The target is the molybdopterin molybdenumtransferase MoeA from a Planctomycetales bacterium, or possibly one domain of it.

Target sequence: MTHDQAKRLFRKAVECLVDEGGPVKERLLIAYASQLSRIAPSELPPKMVSGFDGFQVKLGQDEVVGDRGNAAAEIAKMSDAEASDIARAVFAMFCDLHDIE

Starting design, a 93-residue helical minibinder: VEEILEELKEDFEKVLNGEYDEELAKEIIDLLRELFKELGDEEAAELIERFGERYKGMSPREFKKFVRRFAGVVRDPDLLMRALRHYLRSEAD

The predicted pose of the binder on its target:
Amino acid sequence: MTHDQAKRLFRKAVECLVDEGGPVKERLLIAYASQLSRIAPSELPPKMVSGFDGFQVKLGQDEVVGDRGNAAAEIAKMSDAEASDIARAVFAMFCDLHDIE
Amino acid sequence: VEEILEELKEDFEKVLNGEYDEELAKEIIDLLRELFKELGDEEAAELIERFGERYKGMSPREFKKFVRRFAGVVRDPDLLMRALRHYLRSEAD
């Protein structure tokens, strides 16, 4: 796979963020649960992996094997501003992956 | 609807605690189908049926990942429905 699935999943995640109504934390959770959680770092260009890993750490994911964190719990702890910053980062990664500047 | 959500929550907890078997997975799929039918979302109910056929080829690890994705929304039918609809449509593509 040459990034096609990652490109599709990021597009679908952005669609969730713009199509769904309600608070940004709810929209981010929908986008994460349905789309972003399905992206493996190996599906990303190497230059994007570090930024994506930073995103995953914020949602309670880590590199240790086993069940870690609950994205809903981590998002619930965020302020709306923090969730909005993450949504903007998702959009930026979508743009980088699709070569949209 | 509340009874279905409580059963789903219990089953999700069992899977996350490592108590997986085929009957538990089938029960979860059946409960999701019934939930969407109760909420009047026939499209989502059809999508979960198609997912149910596909899940028969999923490993326990893959099914646990599915459960983990939605564990945080299982107690809120609106969020569960919205997230699953997006997920299932994406899987159908």

The site is mostly helical. On the target, nonpolar Leu29, Ile30 and Ala33 are accompanied by acidic Glu20 and Glu26, polar Ser34, Gln35 and Ser37, and basic Arg8, Lys12 and Arg38.

Nothing here is measured: every structure and binding effect is a model's prediction. Each variant is built from, and compared with, the best design so far, called the parent. Residues belong to the binder unless assigned to the target.

## Variant 1: H86K

His86, in helix 5, touches target Cys16 and hydrogen-bonds to target Glu20 and, through backbone, Gln35. Is the H86K variant predicted to bind less or more avidly than the parent?

Result: About equally avidly in the model, so the parent stays.

Lys86 keeps these partners and forms a salt bridge with target Glu20, but Arg82 stops packing against that glutamate. The gain and loss may cancel.

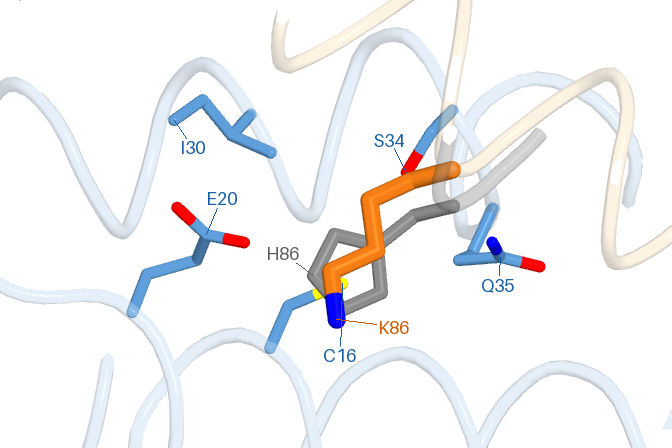
H86K near target Cys16, Glu20 and Gln35, with the old side chain gray, the new one orange and target residues blue. Dashes in these pictures mark polar contacts in a single prediction; the text counts only contacts that most of the models share.

## Variant 2: L16A+R68K+F70Y+R82Y

Leu16, in helix 1, has no stable target contact. In helix 4, Arg68 pairs with target Asp67 and Phe70 touches target Ala33. Arg82, in helix 5, salt-bridges target Glu20 and Glu26, hydrogen-bonds to target Gly21's backbone and lies against target Ile30. What is the predicted net effect of L16A+R68K+F70Y+R82Y?

Result: A large predicted loss in binding.

No reliable bound arrangement emerges. Losing Arg82's charge is a plausible cause, though the four mutations are not separated.

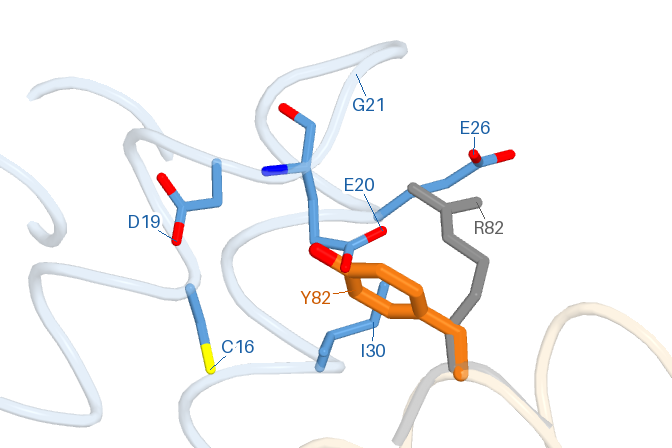
R82Y laid onto the parent's pose, near target Glu20, Gly21, Glu26 and Ile30.

## Variant 3: E91V

Glu91, late in helix 5, rests against target Arg38 and forms a salt bridge with it. Is tighter or looser binding expected after E91V?

Result: Tighter, by prediction. This variant becomes the parent.

Val91 only grazes target Arg38, so the contacts do not explain the gain. An exposed salt bridge can be worth little, because both charges give up water to form it.

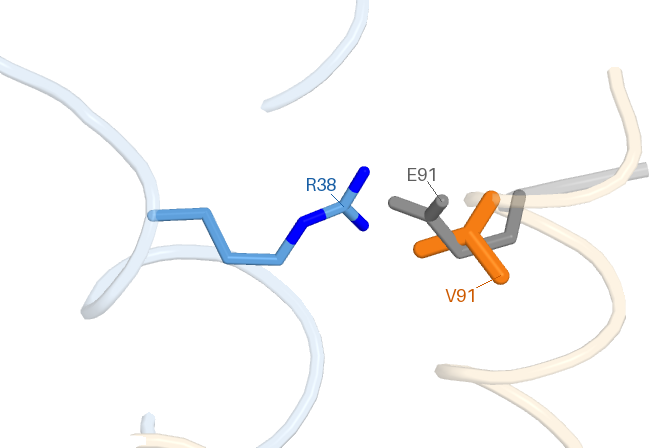
E91V beside target Arg38.

## Variant 4: A83F

Ala83, in helix 5, sets its methyl group against target Ile30. Would A83F help or hurt the binder's modelled grip?

Result: It would greatly weaken predicted binding.

The model cannot place the binder with confidence. A phenyl ring probably needs more room than this close approach of helices allows.

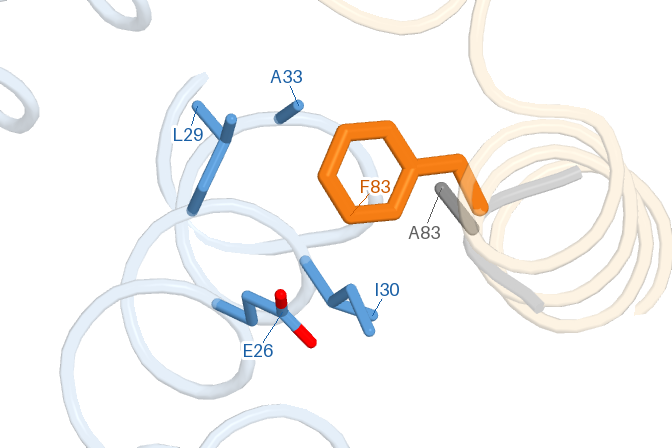
A83F near target Glu26, Leu29, Ile30 and Ala33.

## Variant 5: R69E+A83Q+H86I

Arg69, in helix 4, touches and hydrogen-bonds to target Ser37. Ala83 meets target Ile30, and His86 meets target Cys16, Glu20 and Gln35. In which direction do you predict R69E+A83Q+H86I shifts affinity?

Result: Downward; predicted affinity drops sharply.

The complex is too uncertain to read. Charge reversal at 69, crowding at 83 and the loss of a hydrogen-bonding side chain at 86 could each contribute.

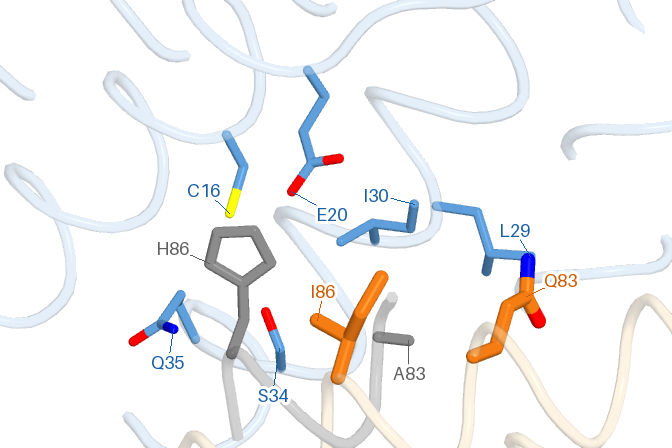
H86I and A83Q near target Cys16, Glu20, Ile30 and Gln35.

## Variant 6: L79A+R82M+S90G

In helix 5, Leu79 lies against target Glu26 and Ile30, and Arg82 bridges target Glu20 and Glu26. Ser90 touches target Lys12 and hydrogen-bonds to target Gln35, Arg38 and, through backbone, Arg8. Is L79A+R82M+S90G expected to bind less or more avidly?

Result: Far less avidly, the model predicts.

No dependable pose is found. The mutations remove nonpolar surface, a charge and a hydroxyl, and glycine may also loosen the helix.

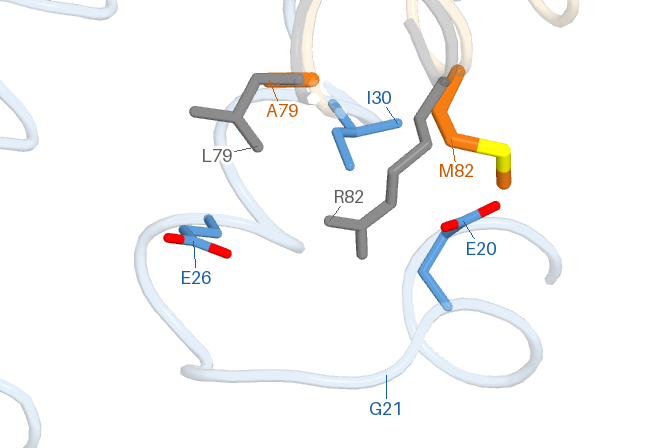
R82M and L79A laid onto the parent's pose, near target Glu20, Glu26 and Ile30.

## Variant 7: R82M

Arg82 contacts target Glu20, Gly21, Glu26 and Ile30. What is the computed net effect of R82M alone?

Result: A large net loss in predicted binding.

The binder again lacks a trustworthy placement. Methionine is long enough to offer packing but cannot replace arginine's salt bridges or donate its hydrogen bond, which suggests these polar contacts are central.

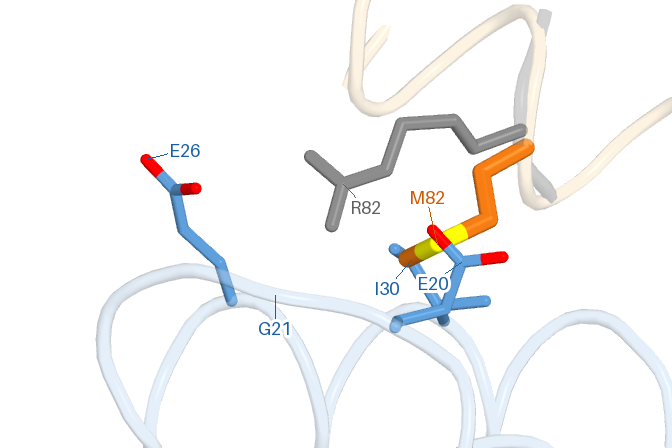
R82M laid onto the parent's pose, near target Glu20, Gly21, Glu26 and Ile30.

## Variant 8: R69I+F70Y+A83R

Arg69, Phe70 and Ala83 touch target Ser37, Ala33 and Ile30, respectively. Tighter or looser predicted binding after R69I+F70Y+A83R?

Result: Much looser in the model.

No convincing complex forms. A long, charged arginine probably fits poorly beside target Ile30, although the helix 4 mutations may share the blame.

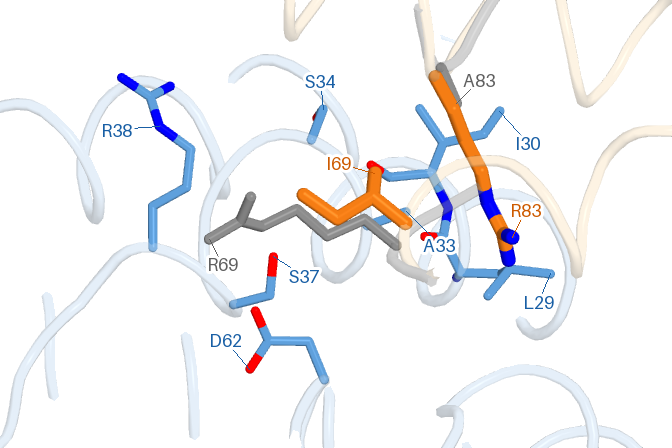
A83R and R69I laid onto the parent's pose, near target Ile30, Ala33 and Ser37.

## Variant 9: R61H+G72A+L79Y+D93A

In helix 4, Arg61 has no lasting target contact and Gly72 skims target Asn70 and Ala72. Leu79 meets target Glu26 and Ile30, while terminal Asp93 pairs with target Lys12. Would R61H+G72A+L79Y+D93A help or hurt the predicted grip?

Result: It would hurt modelled binding badly.

Tyr79 hydrogen-bonds to target Glu26 and trades target Ile30 for Leu29, and Ala93 loses the salt bridge. Phe70 leaves target Ala33, and Ser90 loses its bond to target Arg8. New contacts, from Arg69 to target Ala33 and from Ala71 to target Gly69, apparently cannot compensate.

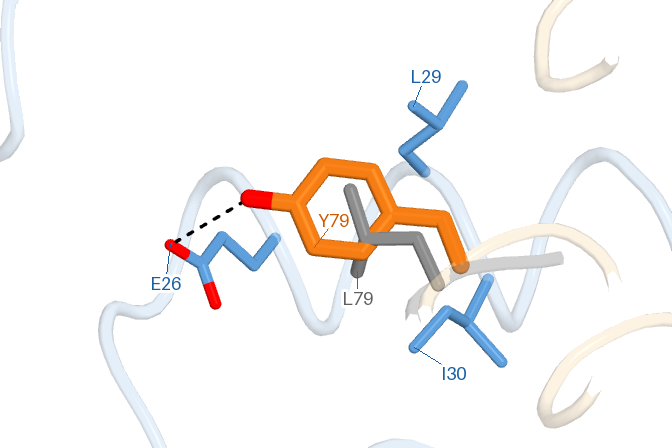
L79Y near target Glu26, Leu29 and Ile30.

## Variant 10: R82Q+R85H+V91W

Along helix 5, Arg82 pairs with target Glu20 and Glu26, Arg85 has no regular target partner, and Val91 grazes target Arg38. Which way do you predict R82Q+R85H+V91W moves affinity?

Result: Downward; computed affinity falls steeply.

Gln82 retains only the contact with target Ile30, His85 and Trp91 add no firm contacts, and Phe70 leaves target Ala33. As with methionine, a neutral residue at 82 seems insufficient.

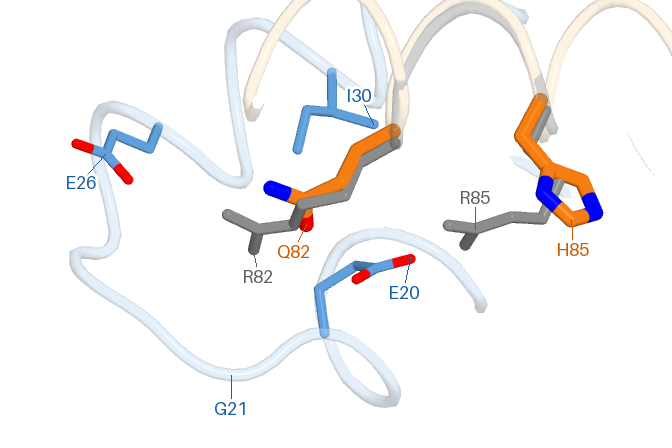
R82Q and R85H near target Glu20, Gly21, Glu26 and Ile30.

## Variant 11: R68V+R69M+A83Y

In this parent, Arg68 touches target Asp62 and hydrogen-bonds to its backbone. Arg69 meets target Ser37, and Ala83 meets target Ile30. Is R68V+R69M+A83Y predicted to bind less or more avidly?

Result: Far less avidly, by prediction.

The binder's position is unresolved. Tyrosine probably crowds position 83 as phenylalanine seems to, and losing both arginines may add to the cost.

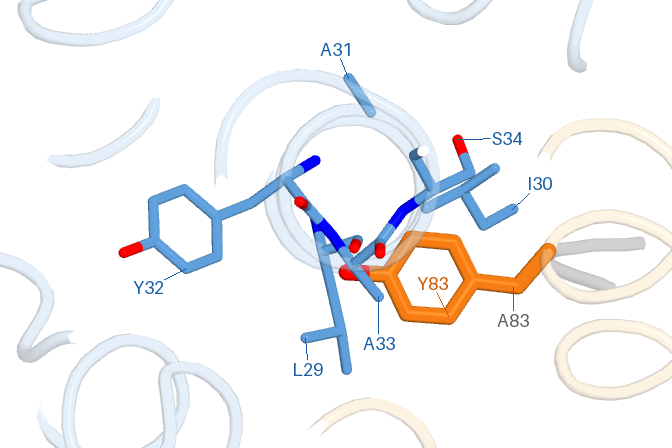
A83Y laid onto the parent's pose, near target Ile30, Ala33 and Ser34.

## Variant 12: K65R+R68S+R69K+A83K

Lys65, in helix 4, makes no consistent target contact. Arg68, Arg69 and Ala83 touch target Asp62, Ser37 and Ile30, respectively. What net effect is expected from K65R+R68S+R69K+A83K?

Result: A large loss in computed binding.

The model settles on no clear pose. The mutations at 65 and 69 preserve charge, and lysine at 83 is the likeliest culprit, though it is not tested alone.

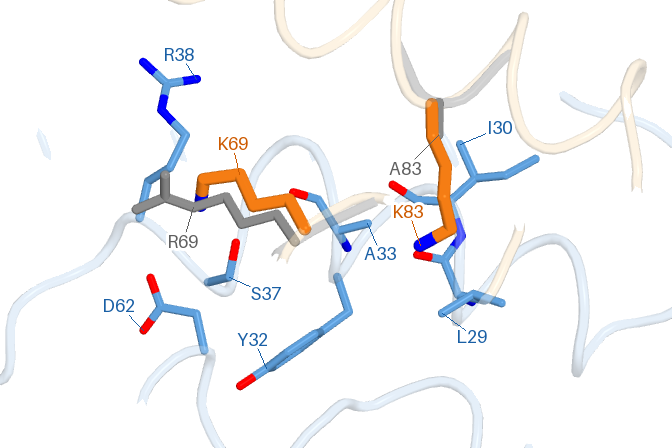
R69K and A83K laid onto the parent's pose, near target Ile30, Ala33 and Ser37.

## Variant 13: A45Q+R54I+K64R+H86R

Ala45 and Arg54 in helix 3, and Lys64 in helix 4, lack stable target contacts. His86 meets target Cys16, Glu20 and Gln35. Tighter or looser modelled binding after A45Q+R54I+K64R+H86R?

Result: Tighter, the model predicts. All four mutations pass into the parent.

Arg86 keeps those partners, now packing against and salt-bridging target Glu20, while the other three still make no lasting contact. Phe70 loses its packing with target Ala33, as does Arg82 with target Glu20. Arginine's broad charged group may suit this spot, but lysine forms the same bridge without a predicted gain, so the other mutations may matter too.

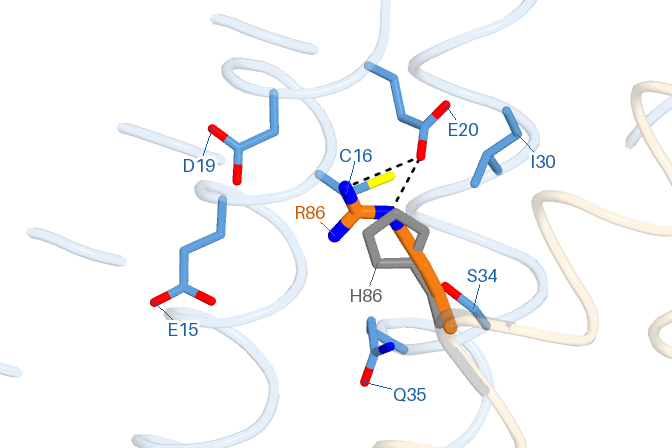
H86R near target Cys16, Glu20, Ile30 and Gln35.

## Variant 14: R68L+F70M+L79V+A83V

Arg68 now only brushes the target loop around Asp67, and Phe70 grazes target Ala33. Leu79 and Ala83 both touch target Ile30, with Leu79 also meeting target Glu26. Would R68L+F70M+L79V+A83V help or hurt the computed grip?

Result: It would weaken predicted binding severely.

Leu68 and Met70 make no firm contact. Val79 loses target Ile30, Val83 additionally touches target Ala33 and Ser34, and Asp76 comes close to target Glu26. Altered packing and repulsion between these acids may both contribute.

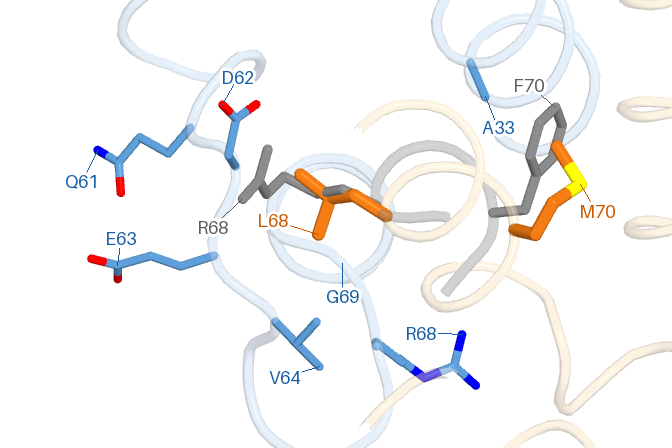
R68L and F70M near target Ala33, Gln61, Asp62 and Glu63.

## Variant 15: K9R+R68G+V73M

Lys9, in helix 1, has no steady target partner. Arg68 skims the target loop, and Val73, in helix 4, rests on target Leu29. In which direction do you predict K9R+R68G+V73M shifts affinity?

Result: Upward; predicted affinity rises. This variant becomes the parent.

Met73 keeps the contact with target Leu29, Gly68 grazes target Gly69, and Arg9 gains no partner. Flexible methionine may fit the leucine better, but the contacts do not reveal which mutation helps.

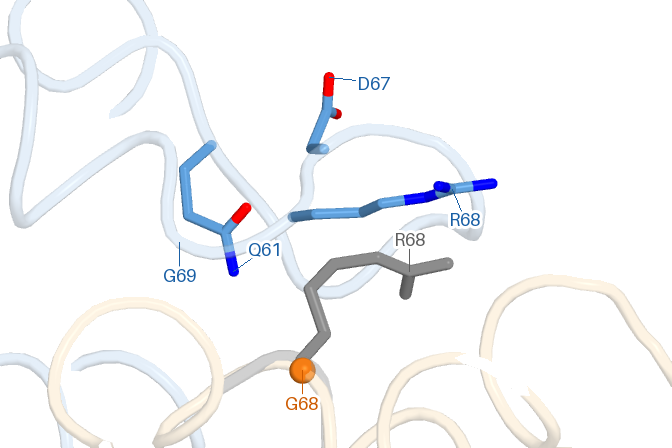
R68G near target Gln61, Asp67, Arg68 and Gly69.

## Variant 16: V15I+A83F+L88F

Val15 in helix 1 and Leu88 in helix 5 have no persistent target contacts, while Ala83 touches target Ile30. Is V15I+A83F+L88F expected to bind less or more avidly?

Result: Far less avidly in the prediction.

Phe83 lies against target Ala33 and Ser34 instead of Ile30, and Arg69 stops packing against target Ser37. Ile15 and Phe88 gain no contacts. The ring at 83 probably disturbs the fit, consistent with A83F alone.

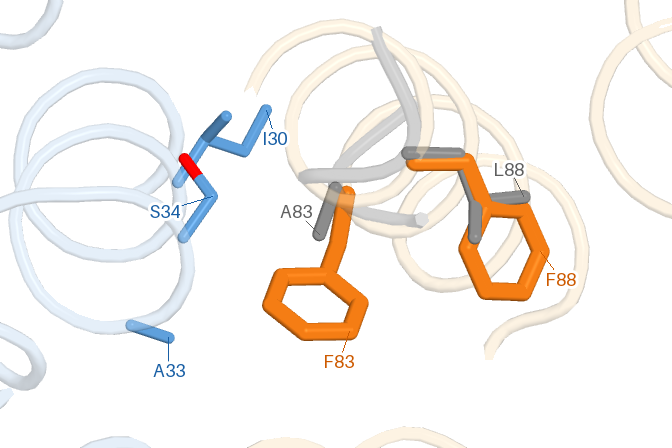
A83F and L88F with target Ile30, Ala33 and Ser34.

## Variant 17: R82I+A83Y+R86H+Y87S

Arg82 and Arg86 both salt-bridge target Glu20 and join Ala83 against target Ile30. Tyr87, also in helix 5, lies on target Ser34 and Arg38. What is the predicted net effect of R82I+A83Y+R86H+Y87S?

Result: A large net loss in modelled binding.

No credible pose remains. Removing both arginines, enlarging 83 and shrinking 87 probably disrupts much of the helix's binding face.

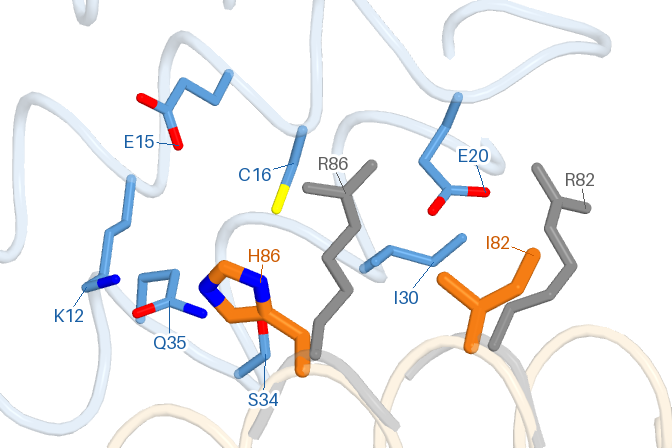
R86H and R82I laid onto the parent's pose, near target Cys16, Glu20, Glu26 and Ile30.

## What the predictions favor

The best design is variant 15, which carries K9R+A45Q+R54I+K64R+R68G+V73M+H86R+E91V relative to the start. It is predicted to bind far better than the starting design, with a confidently modelled interface.

Final sequence: VEEILEELREDFEKVLNGEYDEELAKEIIDLLRELFKELGDEEAQELIERFGEIYKGMSPREFRKFVGRFAGMVRDPDLLMRALRRYLRSVAD

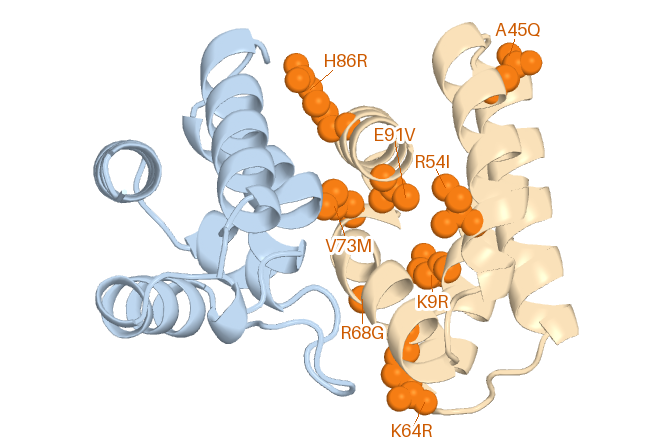
The final complex, with the target pale blue, the binder pale orange and side chains that differ from the start as orange spheres.

Helix 5 carries most of the interface. The predictions favor arginine at 82, facing target Glu20 and Glu26, and a small alanine at 83 against target Ile30. Single mutations support both choices, and also favor valine over glutamate at 91. Less directly, the predictions support leucine at 79 for packing, arginine at 86 beside target Glu20, aromatic Tyr87, hydrogen-bonding Ser90 and acidic Asp93 opposite target Lys12.

In helix 4, the favored design keeps Arg69 against target Ala33 and Ser37, places nonpolar methionine at 73 on target Leu29, and does without a side chain at 68. Glu13, Leu16 and Asn17 of helix 1 also meet the target's own Arg68, though their contribution is untested.

The predictions argue against neutral residues at 82 and bulky ones at 83. Every variant replacing Arg69 or Leu79 also fares poorly in the model, but always alongside other mutations, so keeping those two is the cautious choice.